# Side-chain replacements in an antibody Fv against a ferredoxin-type protein

The target was a 2Fe-2S ferredoxin-type domain-containing protein from Burkholderiales.

Target sequence: MPSCQAQLQPSGLSFTVQPGQSLLEAALASGIFMARSCRNGTCRACMCRLASGQVRYRVEWPGLSPDEKDEGWTLPCVALPQGDVVLVAPSARRLGDDGGT

Starting Fv, with heavy chain (HC) and light chain (LC) each numbered sequentially: VH: QVQLQESGPGLVKPSETLSLTCTVSGGSISSDDYYWGWIRQPPGKGLEWIGSIHYNGFTHYNPSLKSRVTISVDTSKNQFSLKMNSMTAADTAVYYCARLDIKPLESNPYRLVPSFAYWGQGTLVTVSS VL: QSALTQPPSVSGAPGQRVAISCTGSSANIGPDTYVHWYQQLPRTAPKLLIYGNSDRASGVPDRFSGSQSGTSASLVITGLQPEDEADYFCQSTDSRLYAAVFGTGTKVTVL

Predicted starting complex, target first:
Amino acid sequence: MPSCQAQLQPSGLSFTVQPGQSLLEAALASGIFMARSCRNGTCRACMCRLASGQVRYRVEWPGLSPDEKDEGWTLPCVALPQGDVVLVAPSARRLGDDGGT
Amino acid sequence: QVQLQESGPGLVKPSETLSLTCTVSGGSISSDDYYWGWIRQPPGKGLEWIGSIHYNGFTHYNPSLKSRVTISVDTSKNQFSLKMNSMTAADTAVYYCARLDIKPLESNPYRLVPSFAYWGQGTLVTVSS
Amino acid sequence: QSALTQPPSVSGAPGQRVAISCTGSSANIGPDTYVHWYQQLPRTAPKLLIYGNSDRASGVPDRFSGSQSGTSASLVITGLQPEDEADYFCQSTDSRLYAAVFGTGTKVTVL
Repeated sequence: MPSCQAQLQPSGLSFTVQPGQSLLEAALASGIFMARSCRNGTCRACMCRLASGQVRYRVEWPGLSPDEKDEGWTLPCVALPQGDVVLVAPSARRLGDDGGT
Repeated sequence: QVQLQESGPGLVKPSETLSLTCTVSGGSISSDDYYWGWIRQPPGKGLEWIGSIHYNGFTHYNPSLKSRVTISVDTSKNQFSLKMNSMTAADTAVYYCARLDIKPLESNPYRLVPSFAYWGQGTLVTVSS
Repeated sequence: QSALTQPPSVSGAPGQRVAISCTGSSANIGPDTYVHWYQQLPRTAPKLLIYGNSDRASGVPDRFSGSQSGTSASLVITGLQPEDEADYFCQSTDSRLYAAVFGTGTKVTVL
């Protein structure tokens, strides 16, 4: 799989995702904070909306319903992009820039 | 070691609601490593998954049963529960609770799979007028 | 929801090899899904034997092995023992519905 680009709204932050990385892993590697907790796709703390693009999941049975998946919800901690993606992640920020909430 | 025990009525009248509780001992229900499931088996027949719950309350349901099933969790009692509305004779079965362990594969440790690792002993529920 | 297809029964003499097939669709047995196997002794709850196609659960003897190819999986029991007489169920996840799907079950008889 080639690398791809992820863009975060509304912040406008972007980062490259290397083959095999989850969206969360790639964001952290680029110094970008995204919400997280369990990291195995069950707790739903990382849940955000996939505004465009496609993903597959590292975990066989992620903490999403079929309806939520169809409505564009995703779990960046276990989501593997299948090309360029845009996420709605309003809490995302560059690490060290603010105290956040 | 973790143990699971189903409890509830063994007899339910047609059209009424089944209510079962699974009590977890020897371990905590409040863990991101697990889902908690309900499975049933009509006498002499195969296994049917009903649904599974994370301790945060999120559930997956068997689509064929979803309209009449609610699964819930009470972390303070270390329990999870099944409600199934509109029972019929076809719902007569042994009902099991189970813990699903979400484990990495040995051959590919980045891949996580849930499996029904621990089961309760089961409770027979008969639907009869 | 569809069941995974298994033969209704297989048999073998003590010490022999038996194999149980489990056939599904690309939605429930394929590269993104995994097959698990359960043993059910008479009047008892199922017990996990194999998870993730081929990984043995704790305490399961190495005479039990699992594999997956295409839309099929297989459980193999070598060195068949009398205590292996039981029902065996495969199970996978339907990748579209996020639903567990069990096989139809296979009775193993030790002759």

All structures and outcomes below were computed by a predictive model, and none was checked by experiment.

## Design 1

The replacement was Y to E at position 98 of LC, in CDR-L3. The tyrosine lay against target W61, P62, L64 and K69, with a backbone hydrogen bond to W61. The design came out level in the prediction, so the starting Fv remained the parent sequence. Glutamate kept the W61 contacts, touched target P66 and formed a salt bridge with K69, which may have offset the lost ring packing.

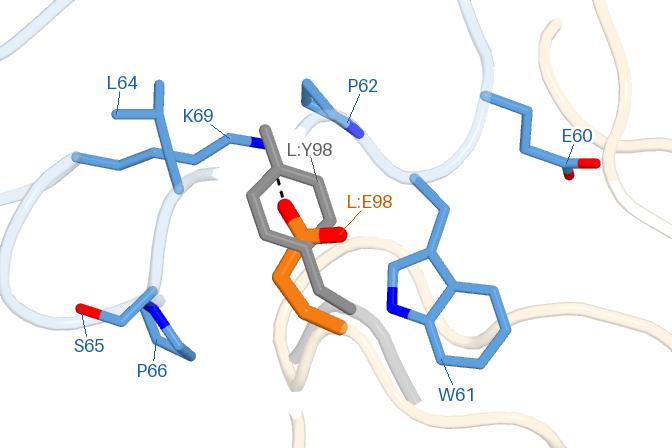
Y to E at LC position 98, with the old side chain gray, the new one orange and target residues, including W61, P66 and K69, blue. Only one of the repeated predictions is pictured each time, with dashes for its possible hydrogen bonds; the text counts only contacts that most of the models share.

## Design 2

In CDR-H3, Y to F at position 110 of HC altered a residue that only grazed target R58. The prediction hardly moved, and the parent sequence was kept. Phenylalanine made the same marginal contact, suggesting that the hydroxyl had contributed little.

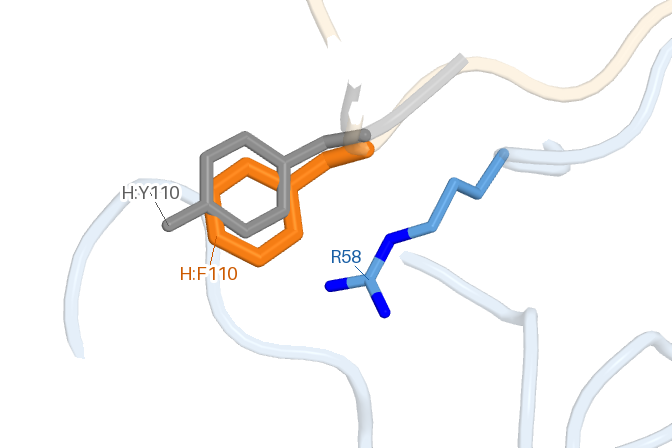
Y to F at HC position 110, beside target R58.

## Design 3

HC H60, in CDR-H2, rested against target W61 and hydrogen-bonded to the backbone of P62 and L64. With H to N at position 60, the design came out behind in the prediction and was dropped. Asparagine merely brushed target L64 and S65. Although it can form hydrogen bonds, it probably lacked the reach and flat surface of the histidine ring.

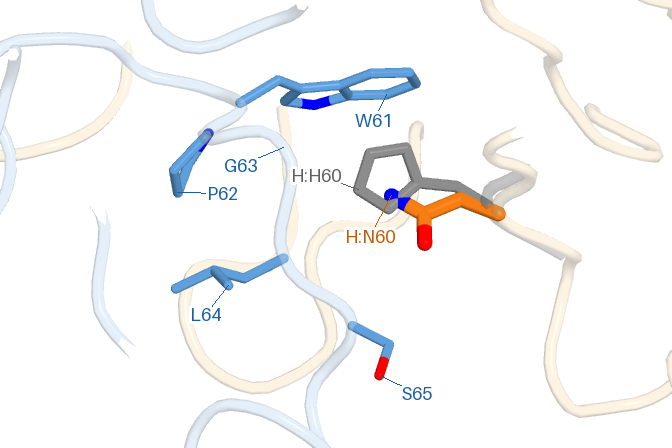
H to N at HC position 60, with target W61 through S65.

## Design 4

F to H at position 58 of HC changed a CDR-H2 ring that covered target R44, G63, L64 and S65. The prediction put this design behind the parent sequence, which stood. Histidine retained all these neighbors and added a hydrogen bond to R44, so the contacts alone did not explain the loss. Burying a more polar ring may have carried a cost.

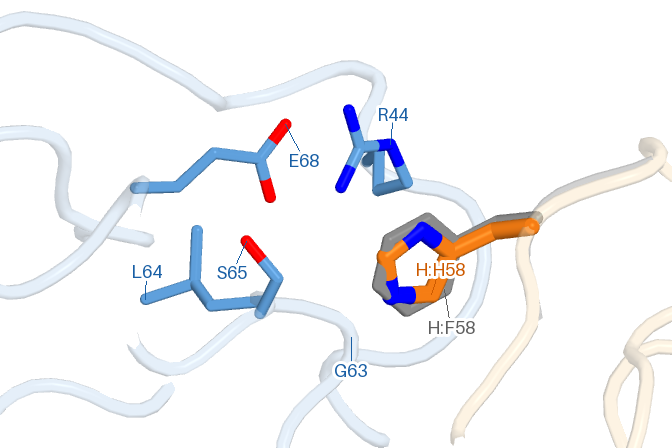
F to H at HC position 58, with target R44, G63, L64 and S65.

## Design 5

The CDR-H3 replacement R to M at position 111 of HC removed an arginine that hydrogen-bonded to the backbone of target Y57 and R58. It came out about even in the prediction and was not adopted. Methionine lay along target R58, V59 and E60, apparently trading polar contacts for packing of similar value.

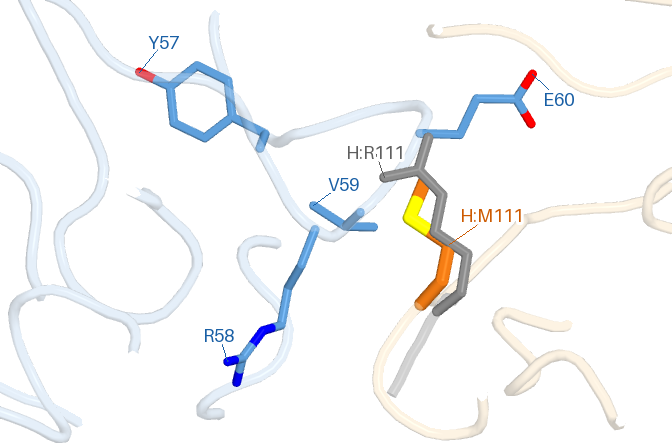
R to M at HC position 111, with target Y57 through E60.

## Design 6

Two HC replacements were combined: Y to F at position 35, in CDR-H1, and F to Y at position 58. HC Y35 touched target T42 and hydrogen-bonded to the W61 backbone, while HC F58 covered target R44 and G63 through S65. The pair fell far behind in the prediction and was discarded.

The model could not place this Fv reliably on the target. Losing the hydrogen-bonding hydroxyl at position 35 or crowding one in at position 58 could have been responsible, but neither change was tested alone.

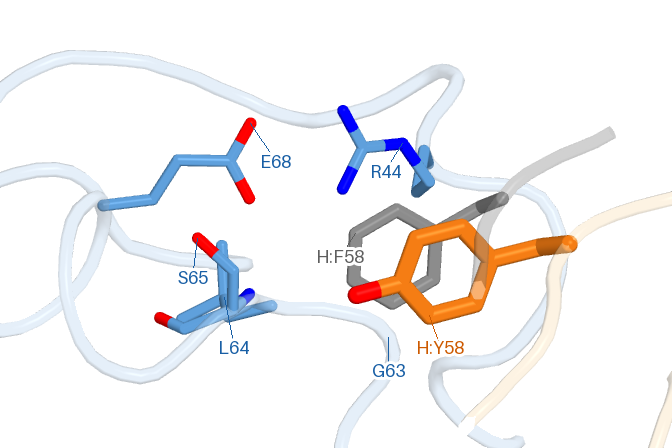
F to Y at HC position 58, with target R44, G63 through S65 and E68.

## Design 7

This design paired I to V at position 102 of HC with Y to F at position 34 of LC. The CDR-H3 isoleucine skimmed target T42 and V59, and the CDR-L1 tyrosine met target E60 through packing and a backbone hydrogen bond. The predicted result was essentially a tie, leaving the parent sequence in place. Valine settled against T42, and phenylalanine kept both E60 contacts, which evidently needed no hydroxyl.

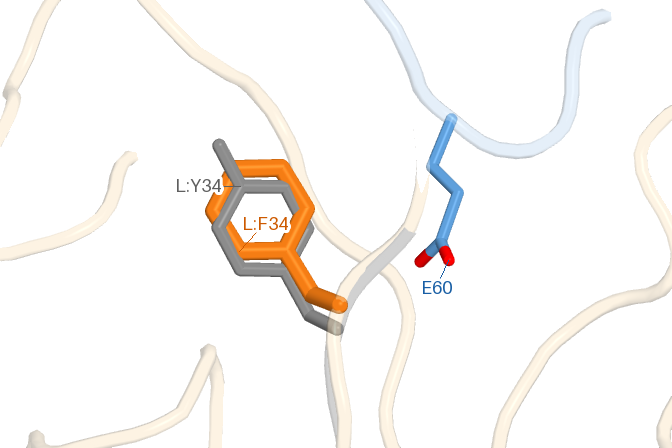
Y to F at LC position 34, beside target E60.

## Design 8

LC L97, in CDR-L3, made only glancing contact with target P66. L to M at position 97 came out neither ahead nor behind in the prediction and was set aside. Methionine touched P66 just as lightly, as might be expected when similar side chains are exchanged at the rim of an interface.

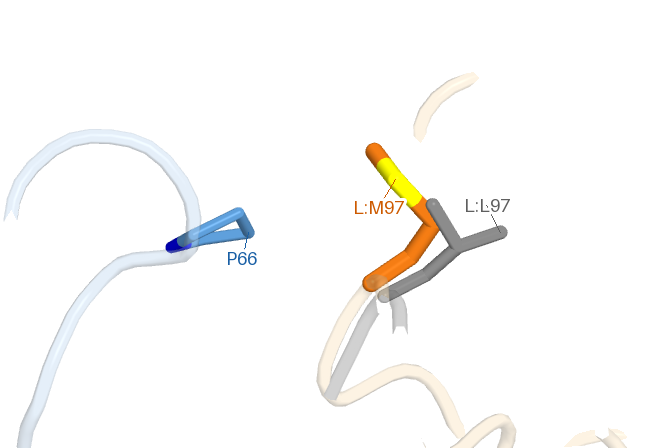
L to M at LC position 97, near target P66.

## Design 9

In CDR-H1, D to I at position 33 of HC replaced an aspartate that scarcely reached target N40. The design finished behind in the prediction, and the parent sequence was retained.

Isoleucine packed against target C38 and N40 and made a backbone hydrogen bond to N40. HC D32 gained contacts with target S37 and C43, as did HC I102 with N40. However, HC D32 lost its backbone hydrogen bond to N40, HC H54 its hydrogen bond to target T42, and HC F58 its contact with target S65. These disturbances may have outweighed the added packing.

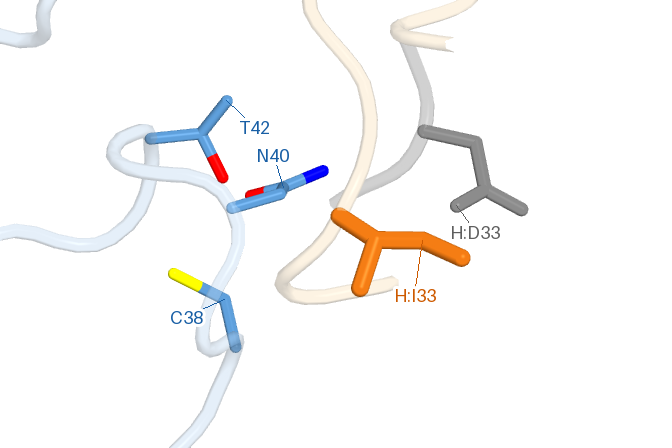
D to I at HC position 33, with target C38, N40 and T42.

## Design 10

S to D at position 95 of LC put an acid in CDR-L3, where serine had lightly touched target K69. The prediction was practically unchanged, and the replacement was not kept. Aspartate made a backbone hydrogen bond to K69 but no salt bridge, so its charge probably added little.

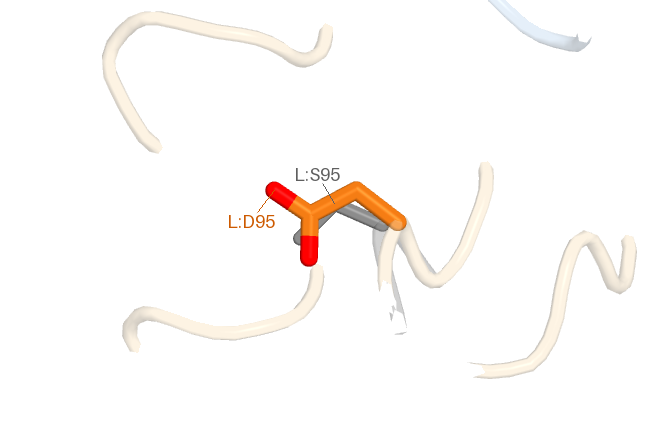
S to D at LC position 95, with no target residue near enough to be drawn.

## Design 11

F to D at position 58 of HC exchanged the ring over target R44, G63, L64 and S65 for a short acidic side chain. This design came out far behind in the prediction and was rejected. No dependable arrangement of the complex emerged. Together with the smaller setback from histidine, this suggested that the site favored a nonpolar ring, despite the positive charge of R44.

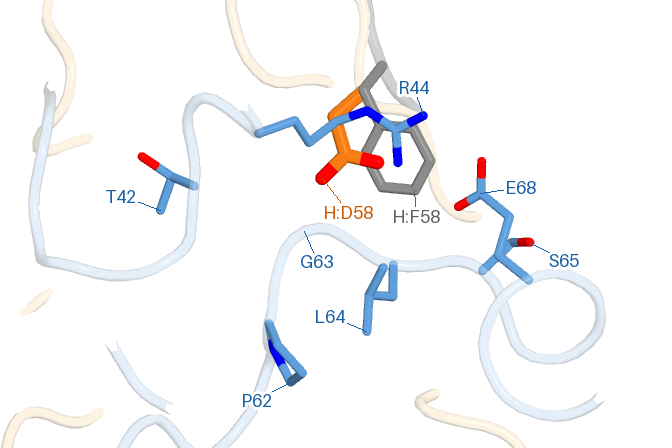
F to D at HC position 58, laid onto the pose of the parent sequence, with target residues including R44 and P62 through S65.

## Design 12

Y to F at position 98 of LC removed the hydroxyl from the ring lying against target W61, P62, L64 and K69. In the prediction it drew level with the parent sequence, which was kept. Phenylalanine preserved that packing and the backbone hydrogen bond to W61, and also reached target S65. Tyrosine, glutamate and phenylalanine all made this bond, which may partly explain the position's tolerance.

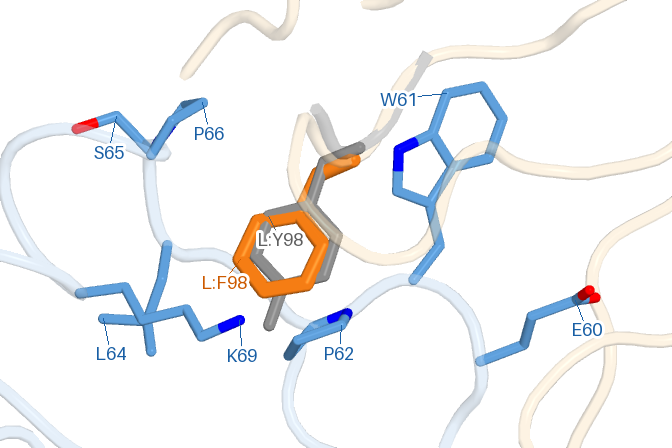
Y to F at LC position 98, with target residues including W61, P62, L64, S65 and K69.

## Design 13

Two replacements were made in CDR-H3 of HC: L to V at position 100 and Y to R at position 110. The leucine rested on target W61, and the tyrosine grazed target R58. The design came out ahead in the prediction and became the parent sequence.

Valine still contacted W61. Arginine formed a salt bridge with target E25 and a hydrogen bond to the G20 backbone, although it sat near the like charge of R58. HC S52 gained packing against W61 while LC Y98 lost it, and HC L112 lost its backbone hydrogen bond with target E60. The arginine's polar contacts were a plausible source of the gain, but their effect could not be separated from that of the valine.

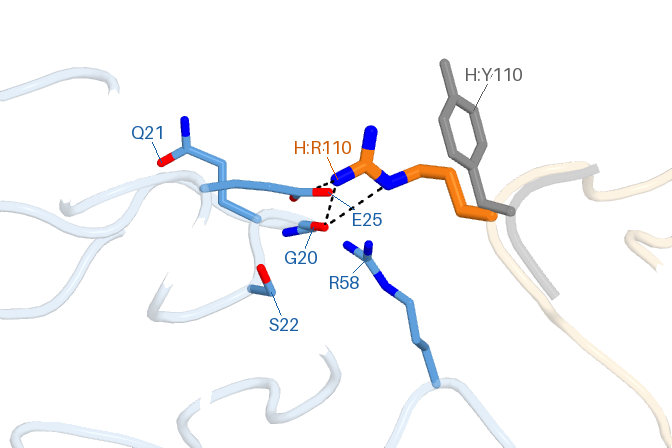
Y to R at HC position 110, with target G20 through S22, E25 and R58.

## Design 14

N to A at position 56 of HC was combined with A to I at position 100 of LC. The CDR-H2 asparagine hydrogen-bonded to the backbone of target C43, and the CDR-L3 alanine sat against target W61. The prediction placed the design far behind, and neither replacement was carried forward. Its modelled placement was too uncertain to reveal contacts. The missing hydrogen bond, extra bulk beside W61, or both might have been the cause.

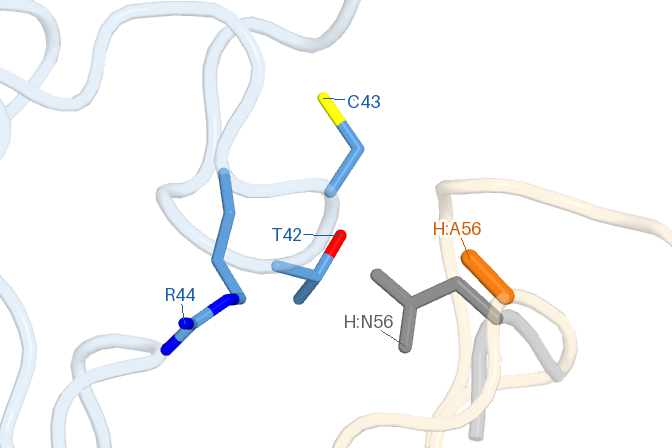
N to A at HC position 56, with target T42, C43 and R44.

## Design 15

H to I at position 60 of HC replaced the histidine that touched target W61 and bonded to the P62 and L64 backbone. The design came out behind in the prediction, so the parent sequence stood.

Isoleucine only skimmed target L64, S65 and P66. Target W61 gained a hydrogen bond from LC T93 but lost one from LC Y98, along with packing from HC W49 and S52. Since both a polar and a nonpolar substitute had fallen behind, the site probably favored histidine's combination of a ring and hydrogen-bonding nitrogens.

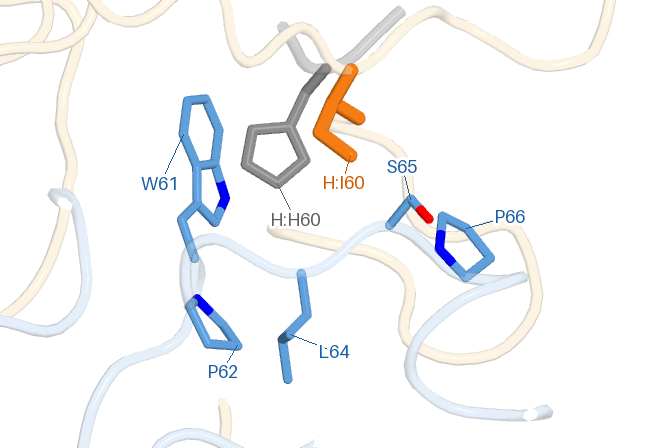
H to I at HC position 60, with target W61, P62 and L64 through P66.

## Design 16

LC T93, in CDR-L3, lay against target E60 and W61. T to I at position 93 moved the design ahead in the prediction and entered the parent sequence. Isoleucine touched the same residues, so new partners did not account for the gain. Also branched at the beta carbon but larger and nonpolar, it may have fitted more snugly against the tryptophan.

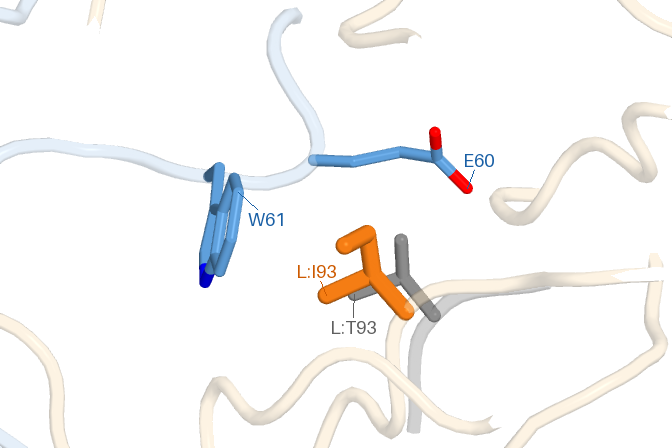
T to I at LC position 93, with target E60 and W61.

## Design 17

In CDR-H3, P to A at position 114 of HC changed another residue packed against target E60 and W61. This design came out ahead in the prediction and was adopted.

Alanine kept the packing and added a backbone hydrogen bond to E60. HC L112 regained its backbone bond with E60, LC H36 also hydrogen-bonded to E60, and LC S95 made a backbone bond to target K69. Unlike proline, alanine has an amide hydrogen to donate and a less constrained backbone, which probably let the loop settle around E60.

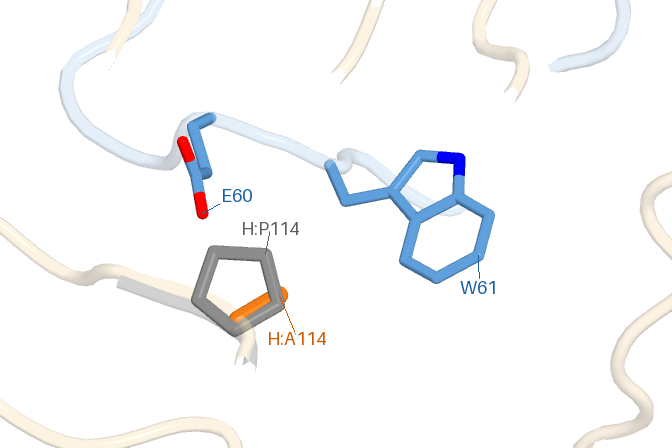
P to A at HC position 114, with target E60 and W61.

## The resulting Fv

Design 17 was the best overall, far ahead of the starting Fv in the prediction and with a confidently modelled interface. In HC it carried L to V at position 100, Y to R at position 110 and P to A at position 114. In LC it carried T to I at position 93.

Final sequence: VH: QVQLQESGPGLVKPSETLSLTCTVSGGSISSDDYYWGWIRQPPGKGLEWIGSIHYNGFTHYNPSLKSRVTISVDTSKNQFSLKMNSMTAADTAVYYCARVDIKPLESNPRRLVASFAYWGQGTLVTVSS VL: QSALTQPPSVSGAPGQRVAISCTGSSANIGPDTYVHWYQQLPRTAPKLLIYGNSDRASGVPDRFSGSQSGTSASLVITGLQPEDEADYFCQSIDSRLYAAVFGTGTKVTVL

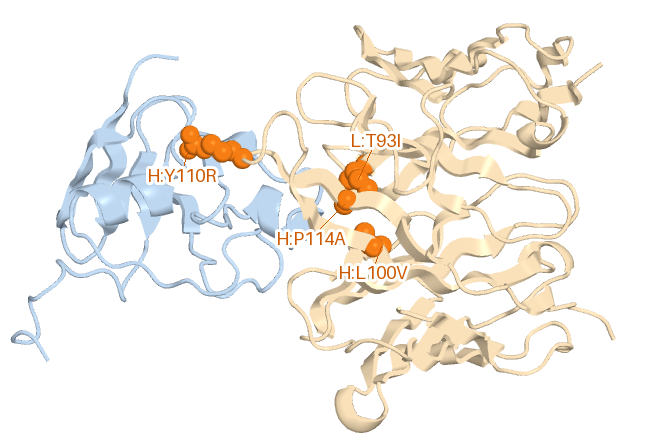
The whole final complex, with the target pale blue, the Fv pale orange and side chains that differ from the start as orange spheres.

## What the predictions favored

The modelled interface centered on target E60 and W61. The predictions favored a largely aromatic and nonpolar enclosure for W61, formed by HC Y35, W49, S52, H60, V100, A114 and F116 with LC I93, Y98 and A100. Isoleucine was preferred to threonine at LC position 93. Target E60 appeared to suit hydrogen-bond donors, notably the backbone made available by alanine at HC position 114.

Alongside this core, the predictions favored phenylalanine at HC position 58, over target R44 and G63 through S65, and histidine at HC position 60 for bonding to the target backbone. HC D32, H54 and N56 held the target loop from C38 to C43. Arginine at HC position 110, reaching target E25, was favored in combination with valine at HC position 100. The replacements tried at HC positions 102 and 111 and LC positions 34, 95, 97 and 98 made little difference.

The predictions argued against polar or charged residues at HC position 58, against giving up HC H60, and against isoleucine at HC position 33. They also strongly disfavored both pairs of replacements that removed a hydrogen-bonding group from HC Y35 or N56. The cautious choice was therefore to keep those two residues, along with phenylalanine at HC position 58 and a small side chain at LC position 100.